The target was a Fru family PTS system IIA component from Petrotogaceae: MSLFDEKLIFLDYESKNKKDILKNLSKELENMGYVDSYKNFSKAVLEREKHSTTGIGFNIAIPHGKSSSVHEPFVVLAKPKKSLEWESLDDEPVDMIFLIGVPEKSADEHLKILQKLSVNLMDEKFRENLKNAESKEEILNLVKNIE

The starting design was a 78-residue minibinder: NPDMNAEERRARWLRIQHLFLQLMQGRNPAQVLQQIIDEVREGEDAIADPAVRRDWRRRGRRLLEAARYLYRTLERLQ

Computed backbone of the complex, before any changes:
């Protein structure tokens, strides 16, 4: 099962701020059947954000939540239309978001996903290619081997 | 150490960011966390300008908060 799906890639996505984009992406997930309740899922993600920022630098954020509303792990890749404040580790705004959802009963699935992402995000060329990608197909080709 | 210029500060912070990504990978997390702590402290000590040093300290606290949270998560799963 691939973690990345073209339906979960959102380009030029309108949003006002961190809370707005997380809520709206959660609504998209509910509408597509990936989560049972966008309110429960976005609450889990925002509660995780309260512990420490998920803005890891390089204009990238990795918000995530473990929720009973999630039945299968997923990753949303979103590029907001305007950079968003995320209290990132390097003080830079975020222009690329990996929103990760995992089932509440999963022991460490979100850590496995984060570990796979971190290996690839270490590579400056990979980050640059993702930032310069202009289509969902380009993005999917770049991330399809992260499994 | 002598006062770091802007390029040297940027290079050290980039190393810290890469250490954070290494921590996310979960290899030798206690050692990697200690390396992050040391780099943040050494960077602060190498900045003479008070305003620049305060900014480094603020960013360092945020990064260490995130690193310690991640470390506790990794520790629970060991």
């Amino acid at each position: 099962m691939s973690l990345f799906d073209e339906k979960l890639i959102f380009l030029d996505y309108e949003s006002k701020n961190k809370k707005d984009i997380l809520k709206n992406l959660s609504k998209e997930l509910e509408n597509m059947g990936y989560v049972d309740s966008y309110k429960n899922f976005s609450k889990a993600v925002l509660e995780r954000e309260k512990h420490s920022t998920t803005g890891i630098g390089f204009n990238i954020a990795i918000p995530h939540g473990k929720s009973s509303s999630v039945h299968e792990p997923f990753v949303v890749l979103a590029k907001p239309k305007k950079s968003l404040e995320w209290e990132s580790l390097d003080d830079e705004p975020v222009d690329m978001i990996f929103l990760i959802g995992v089932p509440e009963k999963s022991a460490d699935e979100h850590l496995k996903i984060l570990q796979k992402l971190s290996v690839n995000l270490m590579d400056e060329k990979f980050r640059e290619n993702l930032k310069n990608a202009e289509s969902k197909e380009e993005i999917l080709n770049l991330v399809k081997n992260i499994e | 150490n002598p006062d770091m210029n802007a390029e040297e500060r940027r290079a050290r912070w980039l190393r810290i960011q890469h250490l954070f990504l290494q921590l996310m990978q979960g290899r030798n997390p206690a050692q990697v966390l200690q390396q992050i702590i040391d780099e943040v402290r050494e960077g602060e000590d190498a900045i003479a300008d008070p305003a620049v040093r305060r900014d480094w300290r603020r960013r360092g606290r945020r990064l260490l908060e995130a690193a310690r949270y991640l470390y506790r998560t990794l520790e629970r799963l060991q």

The site combined target loops, bearing Phe58, Leu89, Asp90 and Asp91, with helical surfaces around Arg48 and His51 and from Leu111 to Met122. The binder met it with helices 1 and 3. All structures and binding outcomes here were computational estimates, and none was measured.

The first variant put tyrosine in place of His18, on binder helix 1, and was superior to the starting design by the score. Histidine had only grazed target Phe58 and Met122. Tyrosine packed against both and hydrogen-bonded to target Arg127, so the larger ring and its hydroxyl seemed to suit a nonpolar patch with a polar edge. This became the working design.

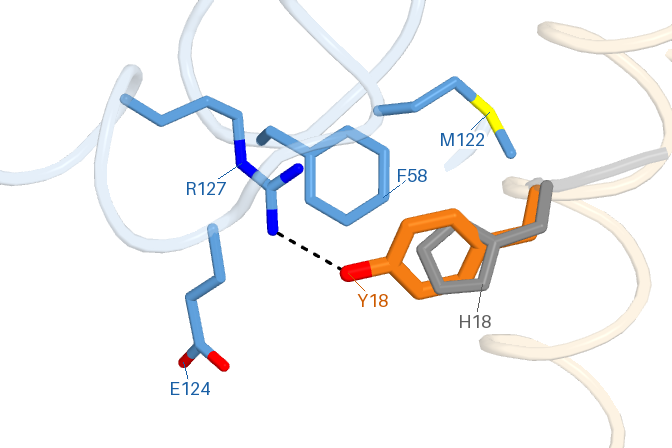
Tyrosine (orange) in place of His18 (gray), with target Phe58, Met122 and Arg127 in blue. Only one of the repeated predictions is pictured each time, with dashes for its possible hydrogen bonds; only those that persist from model to model count as bonds in the text.

Phenylalanine in place of Leu77, near the end of binder helix 3, also proved superior. The ring kept leucine's contacts with target Asp108 and Leu111 and reached Ala107 as well, probably burying more surface at this end of the site. It joined Tyr18 in the working design.

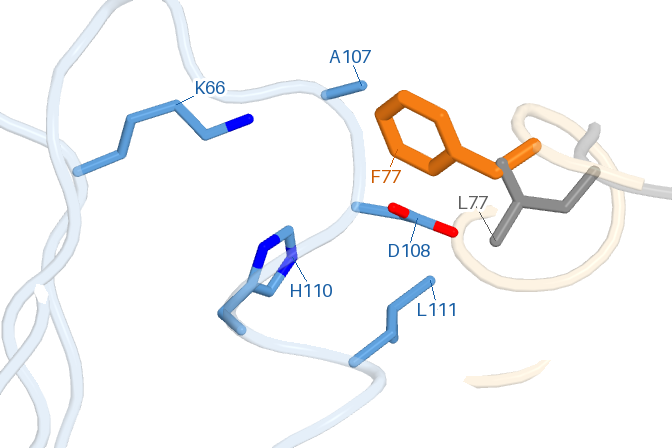
Phenylalanine in place of Leu77, with target Ala107, Asp108 and Leu111.

With arginine in place of Tyr69 on binder helix 3, the variant was far inferior to the working design. Tyrosine had rested against target Arg48 and His51. The variant could not be placed reliably, so its contacts were unknown, though a positive charge facing Arg48 was a plausible liability. Tyr69 stayed.

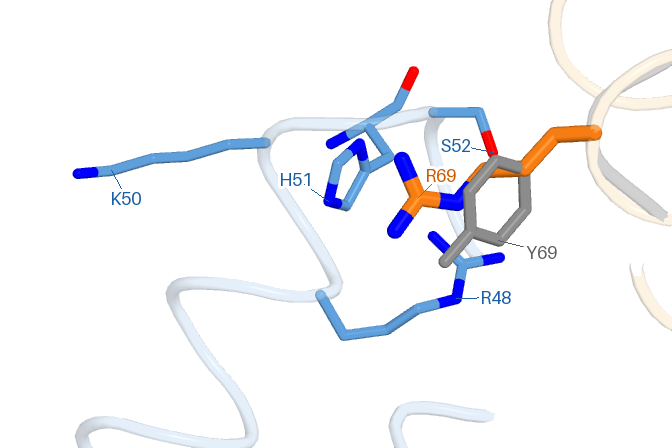
Arginine in place of Tyr69, laid onto the earlier design's pose, with target Arg48 and His51.

Leucine in place of Gln17, on binder helix 1, left the score about level. Glutamine lay against target Phe58 and Asp90, and leucine touched these and Leu89 too. The position evidently tolerated a nonpolar side chain, but the added contact brought no clear benefit, and the working design kept glutamine.

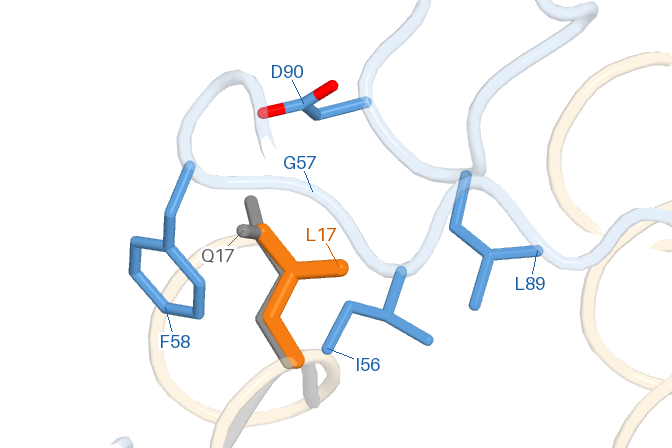
Leucine in place of Gln17, with target Phe58, Leu89 and Asp90.

Asparagine in place of Leu21, on the same helix, was far inferior by the score and was dropped. Leucine had sat among target Phe58, Leu121 and Met122, whereas the variant gave no dependable arrangement of the complex. A likely reason was the cost of burying a polar amide among side chains that offered little hydrogen bonding.

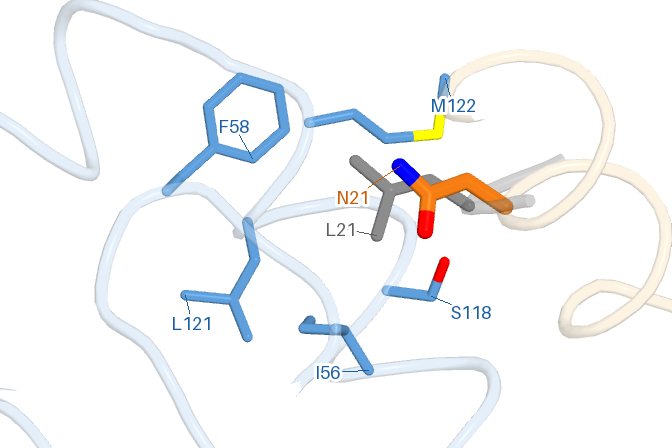
Asparagine in place of Leu21, with target Phe58, Leu121 and Met122.

The next variant combined histidine in place of Tyr18 with alanine in place of Gln22, both on binder helix 1, and came out inferior. Histidine lost the hydrogen bond to target Arg127 and only brushed Phe58 and Met122, while binder Leu21 came away from target Phe58 and Leu121. Position 22 made marginal contact with Met122 either way. The earlier comparison at position 18 pointed to the loss of tyrosine, although alanine was not tested alone. Neither edit was kept.

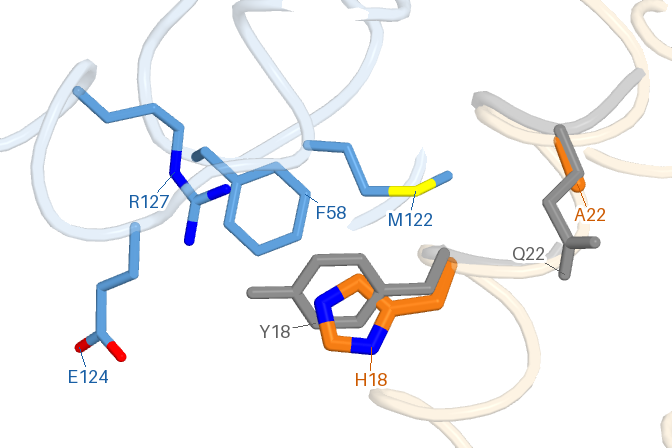
Histidine in place of Tyr18 and alanine in place of Gln22, with target Phe58, Met122 and Arg127.

Proline in place of Leu14 gave a far inferior variant, which was set aside. Leucine had leaned on target Phe58, but proline made no lasting contact. Binder Leu21 also lost target Leu121, and a hydrogen bond gained between binder Gln17 and target Asp90 did not compensate. Lacking a backbone amide hydrogen, proline may also have distorted helix 1.

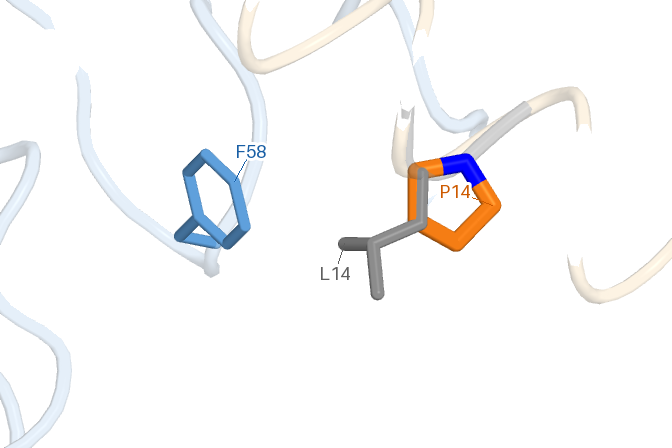
Proline in place of Leu14, with target Phe58.

Tryptophan in place of Tyr69 was inferior by the score. Both binder rings packed against target Arg48 and His51, so the contacts did not explain the difference. The bulkier indole may have fitted less comfortably, and tyrosine was retained.

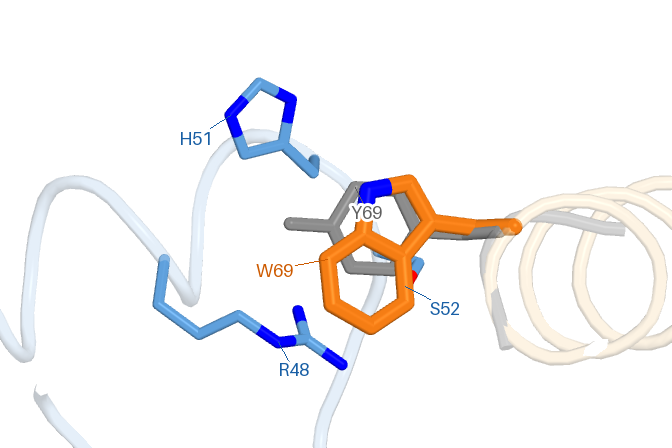
Tryptophan in place of Tyr69, with target Arg48, His51 and Ser52.

Histidine in place of Arg62 together with serine in place of Tyr69, both on binder helix 3, made an inferior variant. Arginine had touched target Thr53 and Glu87, hydrogen-bonded to the backbone of Glu87 and Ser88, and formed a salt bridge with Asp91. Histidine merely lay against Glu87 and Leu89. Serine gave up target Arg48 and His51 for a glancing contact with Ser52. Binder Ala66 gained target Leu89, but binder Trp13 and Gln25 lost hydrogen bonds and Phe20 left target Ile56. Both shorter side chains probably reached their partners poorly, but their effects could not be separated, and neither was kept.

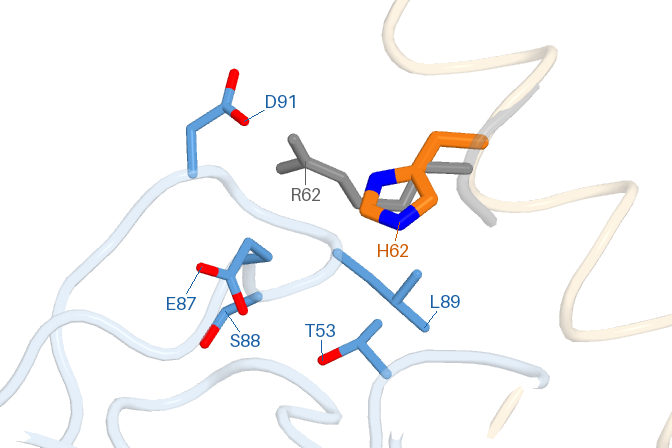
Histidine in place of Arg62, with target Glu87, Ser88, Leu89 and Asp91.

With valine in place of Leu21, the design was far inferior by the score. Valine held target Met122 and touched Ser118 but missed Phe58 and Leu121. Binder Met24 also lost target Leu114, while binder Arg62 gained target Leu89. Being nonpolar was apparently not enough here: valine is shorter than leucine, and its branch next to the backbone is less favorable in a helix. Leucine stayed.

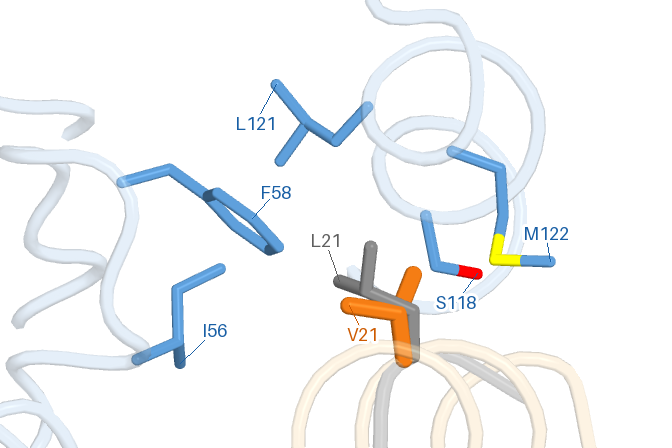
Valine in place of Leu21, with target Phe58, Ser118, Leu121 and Met122.

Isoleucine in place of Leu74, on binder helix 3, was about even with the working design. Leucine's packing against target Leu111 dwindled to a light touch, and binder Leu21 lost target Leu121. Some loosening of these contacts thus seemed tolerable, but the edit was not carried forward.

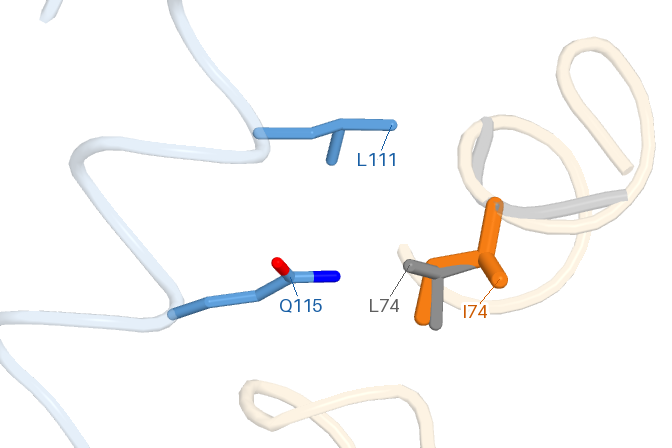
Isoleucine in place of Leu74, with target Leu111 and Gln115.

Histidine in place of Gln17 proved far inferior. The local contacts did not account for this, since histidine kept target Phe58 and Asp90, added Leu89 and hydrogen-bonded to the Asp90 backbone. Nearby, however, binder Trp13 lost its hydrogen bond to the Leu89 backbone, and binder Arg62 came off target Thr53 and Glu87. The rigid ring may have disturbed the fit around a loop that accommodated glutamine or leucine. The working design was unchanged.

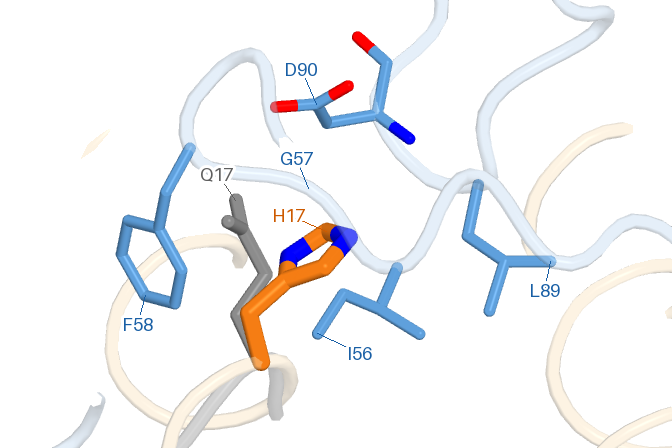
Histidine in place of Gln17, with target Phe58, Leu89 and Asp90.

A variant with asparagine in place of Arg62 and aspartate in place of Tyr69 was inferior by the score. Asparagine only skimmed target Leu89, losing arginine's packing, its backbone hydrogen bonds and its salt bridge to Asp91. Aspartate hydrogen-bonded to target Ser52 but no longer covered Arg48 and His51. The new bond apparently fell short of what was lost, though neither edit could be blamed alone. Both were discarded.

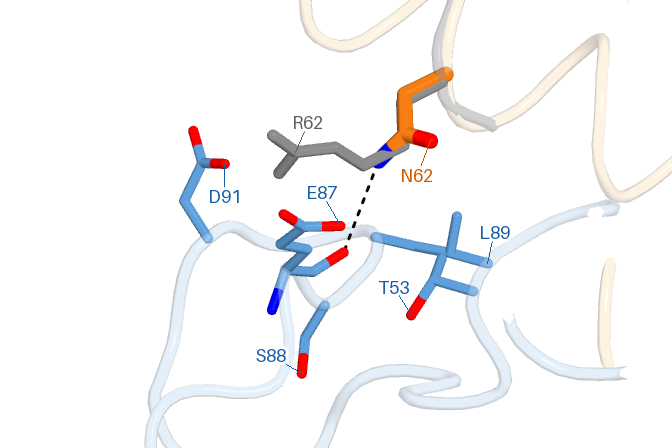
Asparagine in place of Arg62, with target Glu87, Ser88, Leu89 and Asp91.

Leucine in place of Gln17, paired with methionine in place of Leu63 on binder helix 3, was superior to the working design. Leu17 again added target Leu89 to its contacts with Phe58 and Asp90, and Met63 met Leu89 as its predecessor had. Binder Arg62 also settled against Leu89, although binder Leu21 lost target Phe58 and Leu121, and the backbone of binder Gln25 lost its hydrogen bond to target Ser118. Flexible methionine may have helped the helices close around Leu89. Since Leu17 alone had been neutral, the gain could have come from Met63 or from the pairing. Both entered the working design.

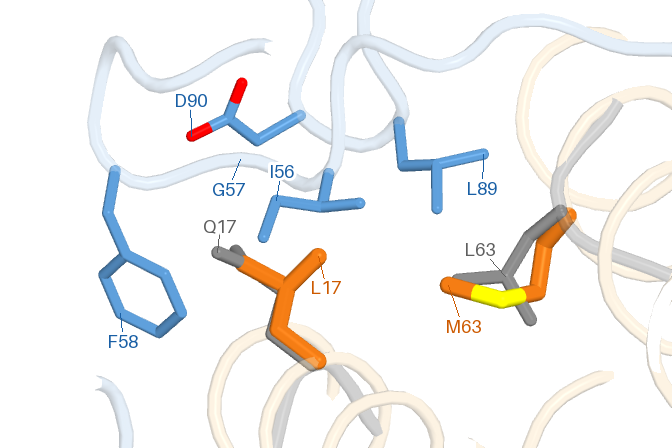
Leucine in place of Gln17 and methionine in place of Leu63, with target Phe58, Leu89 and Asp90.

Glycine in place of Arg58 with lysine in place of Leu74, both on binder helix 3, gave an inferior result. Neither new residue held steadily to the target, which removed the Arg58 salt bridge to target Asp91 and the Leu74 packing against target Leu111. Binder Arg62 also drew away from target Thr53, Glu87 and Leu89. Lost charge pairing, a helix loosened by glycine and a charge beside a nonpolar surface were all possible causes. Neither edit was adopted.

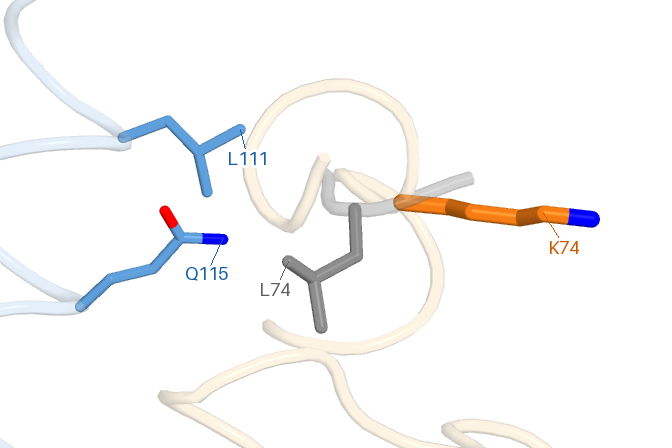
Lysine in place of Leu74, with target Leu111 and Gln115.

Phenylalanine in place of Gln25, on binder helix 1, was far inferior by the score. It kept glutamine's contact with target Val119, added Gln115 and hydrogen-bonded through its backbone to Ser118, while binder Leu21 regained target Phe58. Across the site, binder Arg62 lost target Thr53 and Leu89. The ring may have shifted the binder, but the contacts did not readily explain so large a drop. Glutamine remained.

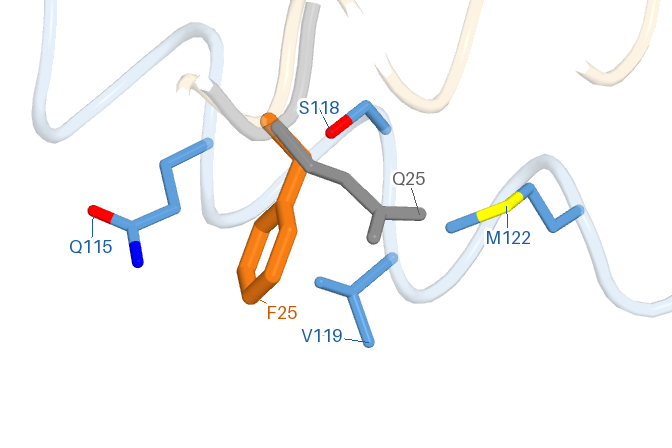
Phenylalanine in place of Gln25, with target Gln115, Ser118 and Val119.

Phenylalanine in place of Tyr69 made little difference to the score. It lay against target Arg48 and His51 as tyrosine did, suggesting that the ring mattered more than the hydroxyl at this binder position. The working design kept tyrosine.

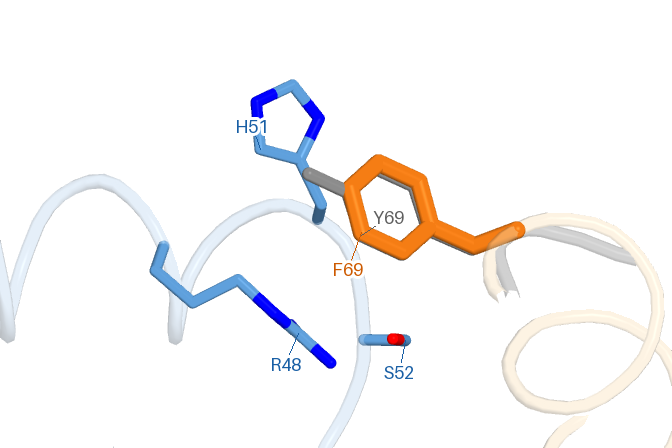
Phenylalanine in place of Tyr69, with target Arg48, His51 and Ser52.

The best design overall carried Leu17, Tyr18, Met63 and Phe77. It was far superior to the starting design by the score, and its interface was predicted with confidence. Its sequence was: NPDMNAEERRARWLRILYLFLQLMQGRNPAQVLQQIIDEVREGEDAIADPAVRRDWRRRGRRMLEAARYLYRTLERFQ

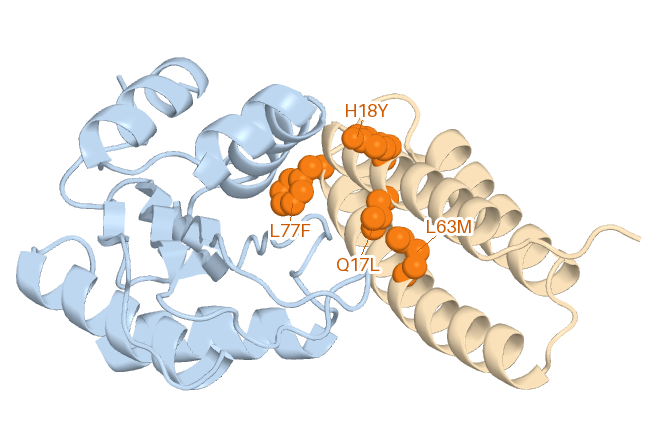
The whole final complex, with the target pale blue, the binder pale orange and the side chains that differ from the start as orange spheres.

The predictions favored a largely nonpolar face on binder helix 1, with Leu14, Leu17, Tyr18 and Leu21 spread over target Phe58 and Met122, and Tyr18 also hydrogen-bonding to Arg127. Binder Leu17 and Met63 did well together around target Leu89. Binder Trp13, Phe20 and Met24 contributed contacts but were never varied.

On helix 3, the predictions favored a six-membered aromatic ring at position 69, leucine or isoleucine at 74, and phenylalanine at 77 beside target Leu111. They also supported keeping binder Arg58 and Arg62 facing the acidic loop around target Asp91, although these were only replaced alongside other edits. The choices predicted to weaken binding were proline at 14, histidine at 17, asparagine or valine at 21, phenylalanine at 25, and arginine or tryptophan at 69. Extra local contacts were an unreliable guide, particularly when binder Arg62 lost packing at the same time.